# A Nanobody on the Helical Face of a DinB Family Protein

The target is a DinB family protein from Bacillaceae, and the binder is a nanobody. All structures and binding effects described here are computed by a structure prediction model; none has been measured in a laboratory.

The surface that the nanobody covers is built mostly from helices. Target residues T55, E56, Y59 and E63 lie on one helical stretch and H74, N76 and D77 on another, while D73, A80, P81, T83, I89 and H126 sit in loops around them. The patch is rich in acid, with E56, E63, D73 and D77 all within reach, but P81, A80 and I89 add greasy spots between the charges.

Target: MINGGNTMSSIVLGQFNKVRGWTIQISEKLSEEMVNIQPEGFNNTIKWHLGHLVTETEYFMFELSKRPMNIPDHYNDFFAPGTKPANWIGQAPPLTELINELKDQLKRVNENPFETFHQILEKPVHGFTTMMDAASFSVLHESVHIGHIEAMERLLKISDL

Starting nanobody: DVQLVESGGGVVQPGGSLRLSCVASGYTSGIYSGGWYRQAPGKEREKVAHIYSGGSTYYADSAKGRFTISRDESKNTVYLQMNSLRPEDTAAYYCRALEGELRLFYWGQGTLVTVSS

This is the structural model for those sequences.
Amino acid sequence: MINGGNTMSSIVLGQFNKVRGWTIQISEKLSEEMVNIQPEGFNNTIKWHLGHLVTETEYFMFELSKRPMNIPDHYNDFFAPGTKPANWIGQAPPLTELINELKDQLKRVNENPFETFHQILEKPVHGFTTMMDAASFSVLHESVHIGHIEAMERLLKISDL
Amino acid sequence: DVQLVESGGGVVQPGGSLRLSCVASGYTSGIYSGGWYRQAPGKEREKVAHIYSGGSTYYADSAKGRFTISRDESKNTVYLQMNSLRPEDTAAYYCRALEGELRLFYWGQGTLVTVSS
Repeated sequence: MINGGNTMSSIVLGQFNKVRGWTIQISEKLSEEMVNIQPEGFNNTIKWHLGHLVTETEYFMFELSKRPMNIPDHYNDFFAPGTKPANWIGQAPPLTELINELKDQLKRVNENPFETFHQILEKPVHGFTTMMDAASFSVLHESVHIGHIEAMERLLKISDL
Repeated sequence: DVQLVESGGGVVQPGGSLRLSCVASGYTSGIYSGGWYRQAPGKEREKVAHIYSGGSTYYADSAKGRFTISRDESKNTVYLQMNSLRPEDTAAYYCRALEGELRLFYWGQGTLVTVSS
């Protein structure tokens, strides 16, 4: 059957499919108005979290393996680590665009060859040395942000928007 | 920590040219992407030009055809060549760059460009 390396790749990919499925499902229930509200006690908006997931997943799953990126180049201006809506200059992408990017990215991640997961990174990143490390972290990272999104969604729904 | 240092600002007559430089120094693996913003007195800061990691570029409508952004990866430097300068280009120009390892944005302290007749 699949050896240990391929089995771990299947597990990581399966977890990514699960978590991205949840992200898309939540995002499709939201409105442009809701995703732009910064709830009290939060430093960001749901739009920021969704854009951040698109941007960071593209980095971890594609750029670190030297595969072509396929998201708008300016996403880093809005969604790179340390950015926040209060500091945005210019117009951030709309929710519908972010949902389309989340779906396209899900498709493209599933098209990656399993061999890619064993690729050695050109430079260590956050202590990671292989694509498997980076991909596993990307799943963990998305799970954390889904938690924030769900908390924000709950708060907005019990508040008078 | 990373520092961005701008240079090349100054006073020029309309129609003149300036070349701004932004050098990244300190502990860094280089510039992942970088660009220039400007802020005139009493106005909001605006994005002028940006060069992305893949080499694609952005220019504001006010800069297209007159300004050229470029980078020298070996020197951790981003350049803005500004030609055919107009009085409305008068502003403080700020470098903004995304560092290559942590992918955090940094700002320079700014360099003044004055275009006066």

Residues are numbered sequentially along each chain, not by an antibody scheme. In the starting model, CDR3 does much of the work. The binder's R103 forms a salt bridge with the target's E56, hydrogen-bonds to N76 and lies against Y59 and P81. F105 nestles among N76, D77, A80 and T83, L98 touches N76, and L104 touches P81. From CDR1, Y32 hydrogen-bonds to E63. From CDR2, Y52 rests on D73 and H74 and hydrogen-bonds to D77, while S56 hydrogen-bonds to D73. The framework adds a salt bridge from K47 to D77, and Y37 and W107 cover I89.

## R96K

Relative to the parent sequence, here the starting nanobody, R96K is predicted to make the interaction with the target much weaker. R96 sits in CDR3 and has only slight contact with the target's D77 and T83. With lysine there, the model no longer settles on a credible placement. Both side chains are positively charged, so charge alone does not seem to be enough; the broader, flatter head of arginine probably matters. The parent sequence stays as it was.

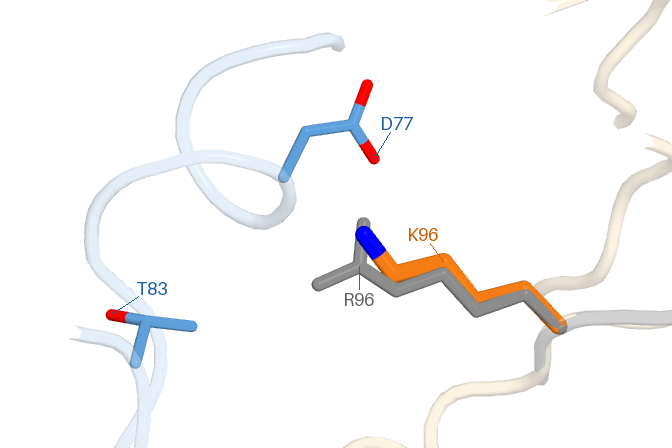
R96K, with the variant laid onto the earlier design's pose, beside target residues D77 and T83; the old side chain is gray, the new one orange and the target's residues blue. Only one of the repeated predictions is pictured each time, with dashes for its possible hydrogen bonds; the text goes by what most predictions agree on, which may be fewer bonds.

## S56I/L98F

For binding to the target, S56I/L98F is predicted to be severely harmful. In the parent sequence, S56 in CDR2 hydrogen-bonds to the target's D73, and L98 in CDR3 lies against N76. Neither replacement is placed reliably. Isoleucine cannot hydrogen-bond through its side chain, so the link to D73 has no substitute, and phenylalanine is bulkier than leucine. Because the two mutations arrive together, the damage cannot be assigned to either one. Neither is kept.

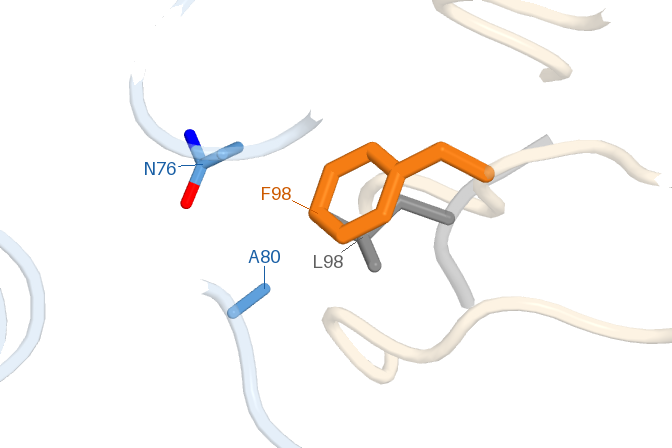
L98F beside target residues N76 and A80.

## S53R/L104V

The predicted affinity conferred by S53R/L104V exceeds that of the parent sequence. S53, in CDR2, has no lasting contact with the target, whereas R53 lies along E63 and forms a salt bridge with it. In CDR3, V104 keeps the contact with P81 that L104 had. R96 also gains a hydrogen bond to the backbone of D77. The new pairing of opposite charges is a plausible source of the gain, though the design does not separate the two mutations. Both are carried forward into the new parent sequence.

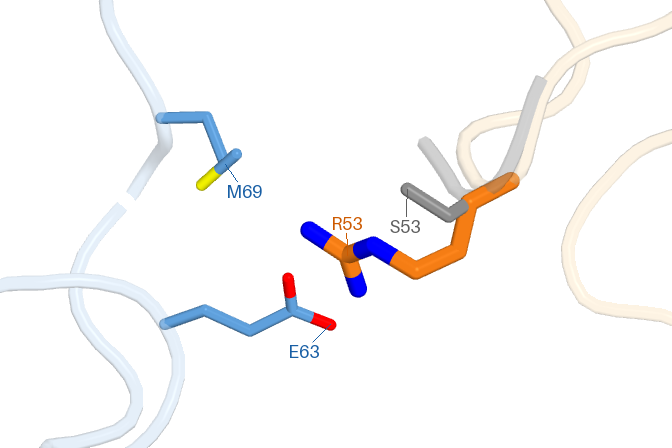
S53R beside target residues E63 and M69.

## L102V

L102V likely leaves complex formation unaffected, according to the prediction. L102 lies in CDR3 and only grazes the target's P81; V102 only grazes H126 instead. One small greasy side chain replaces another at a spot with little contact to lose, which probably explains the flat result. The parent sequence keeps its leucine.

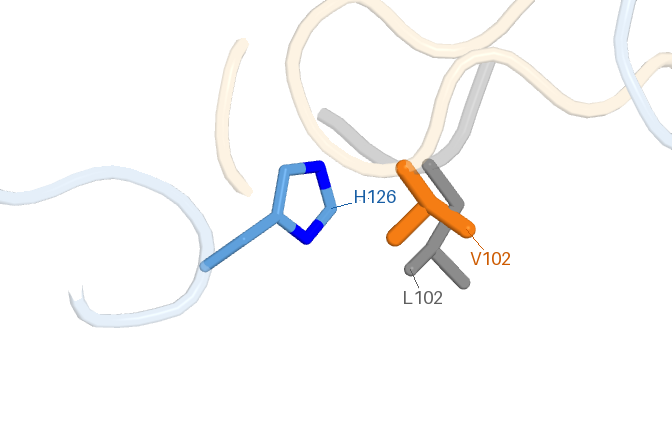
L102V beside target residue H126.

## F105Y

Relative to the parent sequence, F105Y is predicted to make the interaction with the target much weaker. F105, in CDR3, lies against the target's N76 and D77. Y105 keeps both contacts and adds a hydrogen bond to D77, while R103 picks up contact with P81. On paper this is an improvement, so the listed contacts do not explain the loss. One possibility is that the added hydroxyl is poorly tolerated where the plain ring sits. The design teaches caution: an extra hydrogen bond in a model does not guarantee a better predicted complex. Phenylalanine stays.

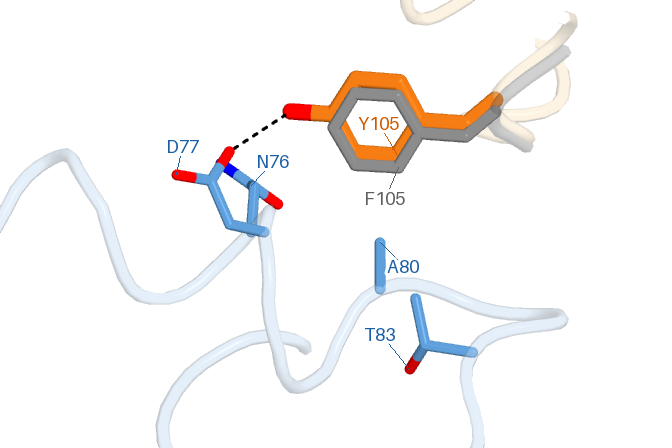
F105Y beside target residues N76, D77, A80 and T83.

## F105K

For binding to the target, F105K is predicted to be severely harmful. The same aromatic side chain, resting on N76 and D77, now gives way to a long, flexible, charged one. Lysine could in principle be drawn to the acid of D77, yet the model cannot position it with any assurance. Loss of the apolar ring is the likely reason, and the nearby negative charge does not appear to make up for it. The parent sequence is unchanged.

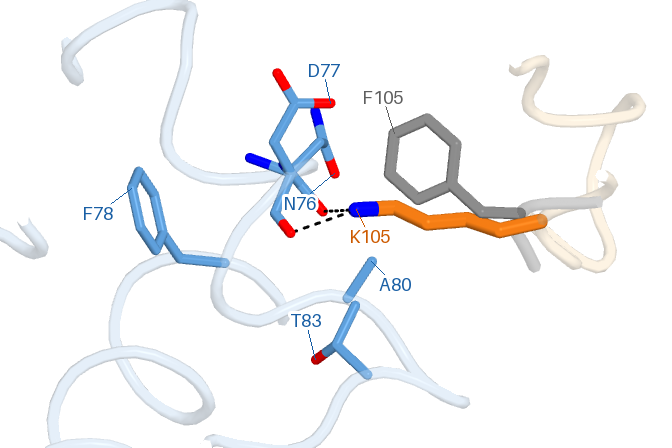
F105K beside target residues N76, D77, F78, A80 and T83.

## S29G

The predicted affinity conferred by S29G exceeds that of the parent sequence. Position 29 is in CDR1, and neither the serine nor the glycine has a lasting contact with the target. The contacts therefore offer no explanation. Glycine lacks a side chain and gives the backbone more freedom, so an indirect effect on the loop is possible, but nothing here demonstrates it. G29 is carried forward alongside R53 and V104.

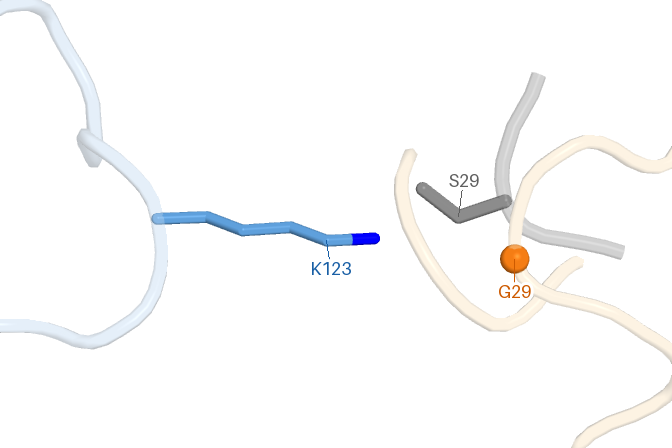
S29G beside target residue K123.

## L98P/F105L

L98P/F105L likely disfavors complex formation, and the predicted effect is large. In the parent sequence, L98 touches the target's N76, and F105 covers N76 and D77. Neither P98 nor L105 is placed dependably. Proline stiffens the backbone and could disturb CDR3, while leucine is greasy but lacks the flat aromatic ring. Either change might be responsible, and the pair cannot tell them apart. Both are dropped.

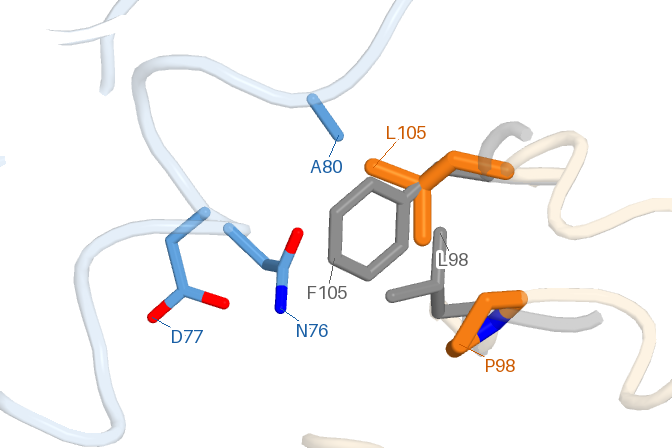
L98P/F105L, with the variant laid onto the earlier design's pose, beside target residues N76, D77 and A80.

## S33E

Relative to the parent sequence, S33E is predicted to make the interaction with the target stronger. S33, in CDR1, has no lasting contact with the target. E33 reaches N76, where it forms a hydrogen bond and lies against the side chain.

The change has costs. E33 brings a negative charge close to the target's D77, Y32 loses its hydrogen bond to E63, and Y52 loses its hydrogen bond to D77. In return, R96 now forms a salt bridge with D77. The new links to N76 and D77 probably outweigh the losses. E33 is carried forward, so the parent sequence now holds G29, E33, R53 and V104.

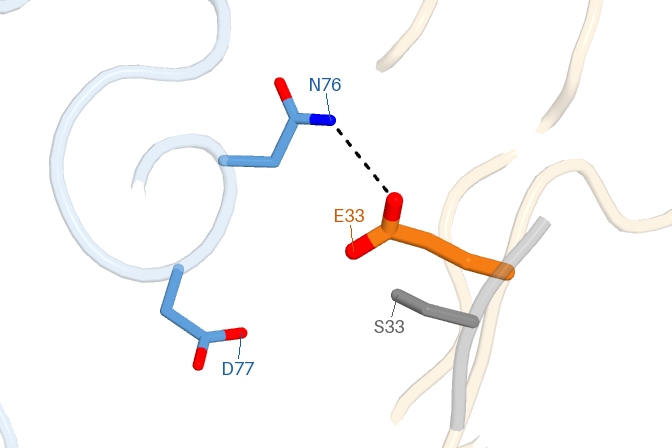
S33E beside target residues N76 and D77.

## R103L

For binding to the target, R103L is predicted to be severely harmful. R103, in CDR3, is the busiest residue in the interface: it forms a salt bridge with E56, hydrogen-bonds to N76, and covers Y59 and P81. Leucine might still suit the greasy part of that site, but it has no charge to offer E56 and no polar group for N76. The model finds no convincing position for it. Arginine stays.

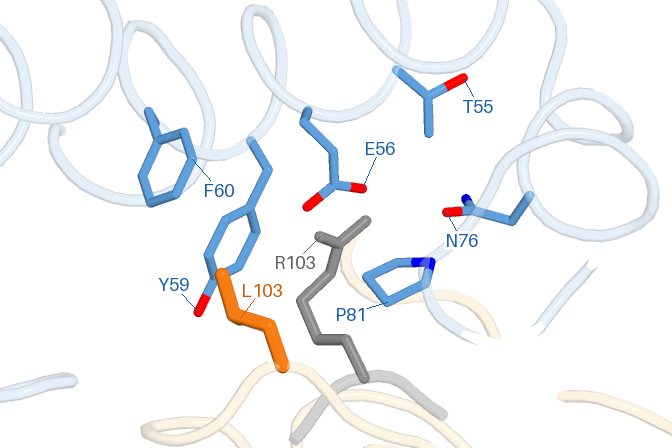
R103L beside target residues T55, E56, Y59, F60, N76 and P81.

## Y32F/Y52M

The predicted affinity conferred by Y32F/Y52M trails far behind that of the parent sequence. Y32, in CDR1, lies against the target's E63, and Y52, in CDR2, lies against D73 and H74. Both mutations remove a hydroxyl, and methionine removes the aromatic ring as well. Neither new side chain is modelled with confidence. A less polar surface facing acidic residues may be part of the problem, but the blame cannot be divided between the two positions. Both tyrosines remain.

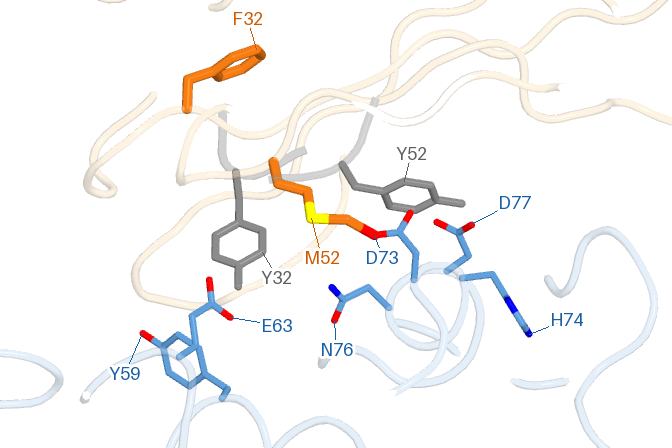
Y32F/Y52M beside target residues Y59, E63, D73, H74, N76 and D77.

## Y52H

Y52H likely disfavors complex formation, and the predicted effect is large. Here position 52 changes alone. Histidine still touches the target's D73 but loses H74. Its ring is smaller than that of tyrosine, so it probably covers too little of this surface. Tyrosine is retained.

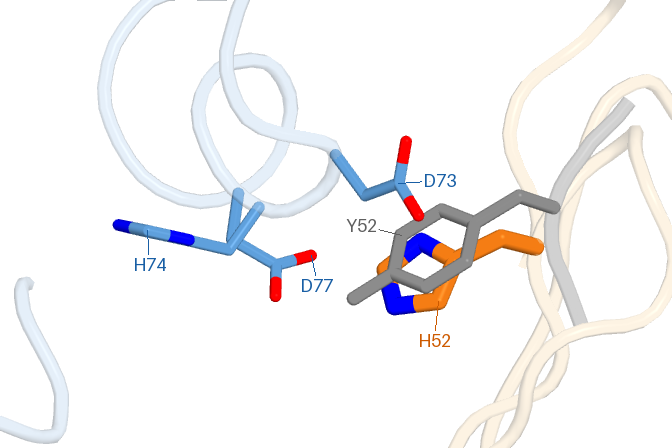
Y52H beside target residues D73, H74 and D77.

## H50Y/Y52I

Relative to the parent sequence, H50Y/Y52I is predicted to make the interaction with the target much weaker. H50, in CDR2, has only slight contact with D77. Y50 gains much more, lying against H74 and D77 and hydrogen-bonding to D77. K47 also gains a hydrogen bond to H74, and Y58 comes to rest on H74.

The losses are spread more widely. I52 keeps D73 but not H74, S56 loses its hydrogen bond to D73, R96 loses its hydrogen bond to the backbone of D77, and R103 no longer touches P81. The new contacts probably come at the expense of the older arrangement. The two mutations are not separated, and neither is kept.

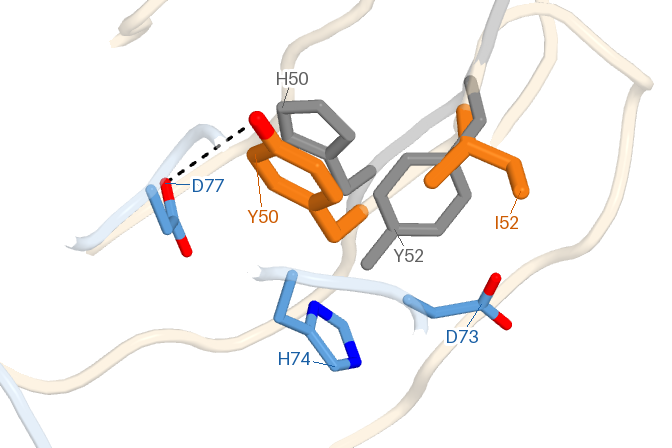
H50Y/Y52I beside target residues D73, H74 and D77.

## R103K

For binding to the target, R103K is predicted to be severely harmful. Lysine keeps the positive charge that could pair with the target's E56, yet the model gives it no reliable placement. Arginine's larger head can take part in several polar contacts at once, which likely suits a site where E56 and N76 are both engaged. The parent sequence keeps R103.

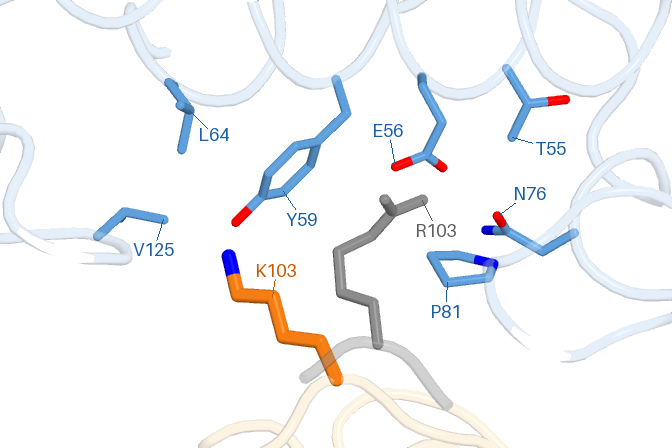
R103K, with the variant laid onto the earlier design's pose, beside target residues T55, E56, Y59, L64, N76, P81 and V125.

## Y52F

The predicted affinity conferred by Y52F trails far behind that of the parent sequence. Phenylalanine preserves the ring and removes only the hydroxyl. In the parent sequence, Y52 lies against D73 and H74 with no hydrogen bond listed, so the contacts do not fully explain so large a drop. The polar hydroxyl may still help the ring sit beside D73 and H74. The mutation is not adopted.

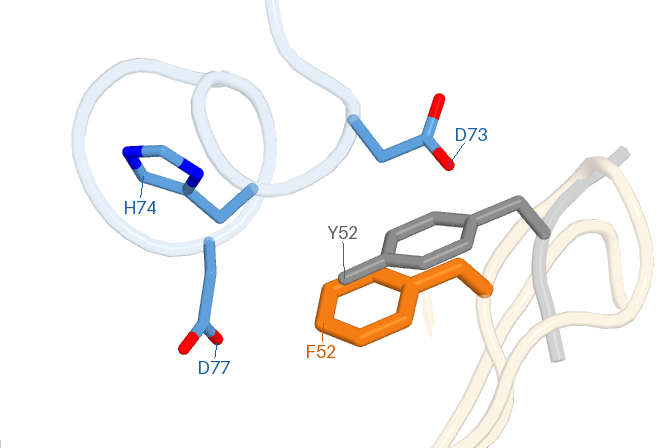
Y52F beside target residues D73, H74 and D77.

## The resulting nanobody

The best design overall is the starting nanobody with S29G, S33E, S53R and L104V. It is predicted to bind far better than the start, and its modelled interface is confident.

Final nanobody: DVQLVESGGGVVQPGGSLRLSCVASGYTGGIYEGGWYRQAPGKEREKVAHIYRGGSTYYADSAKGRFTISRDESKNTVYLQMNSLRPEDTAAYYCRALEGELRVFYWGQGTLVTVSS

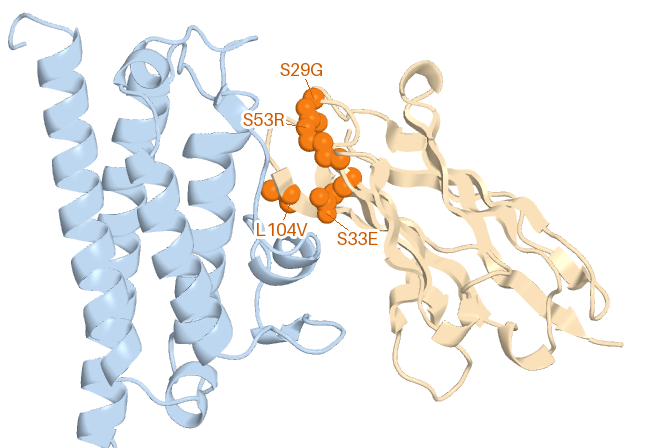
The whole final complex, with the target in pale blue, the binder in pale orange and the side chains that differ from the start as orange spheres.

## What this target wants from a binder

The predictions favor a binder that meets the acidic helical face with well-placed arginines. R103 serves E56 and N76, and R96 serves D77; at both positions lysine is predicted to be far worse, so positive charge alone does not suffice. R53 adds a partner for E63, although its benefit was seen only together with L104V.

Position 105 favors a plain phenylalanine against N76 and D77. Tyrosine and lysine both fail there in the predictions, and leucine fails in company with L98P. Position 52 favors tyrosine beside D73 and H74: histidine and phenylalanine each fail alone, and methionine and isoleucine fail within pairs. At position 33, a glutamate that can reach N76 is favored, despite its closeness to D77.

The evidence is softer elsewhere. Y32, S56 and L98 touch the target and are best left alone, but their replacements were tried only in combination. Position 102 tolerates a leucine or a valine, and glycine at 29 helps for reasons the contacts do not show. What the predictions advise against is trading arginine for lysine or leucine at 103, altering the aromatic residues at 52 and 105, and trusting a newly gained hydrogen bond without asking what it displaces.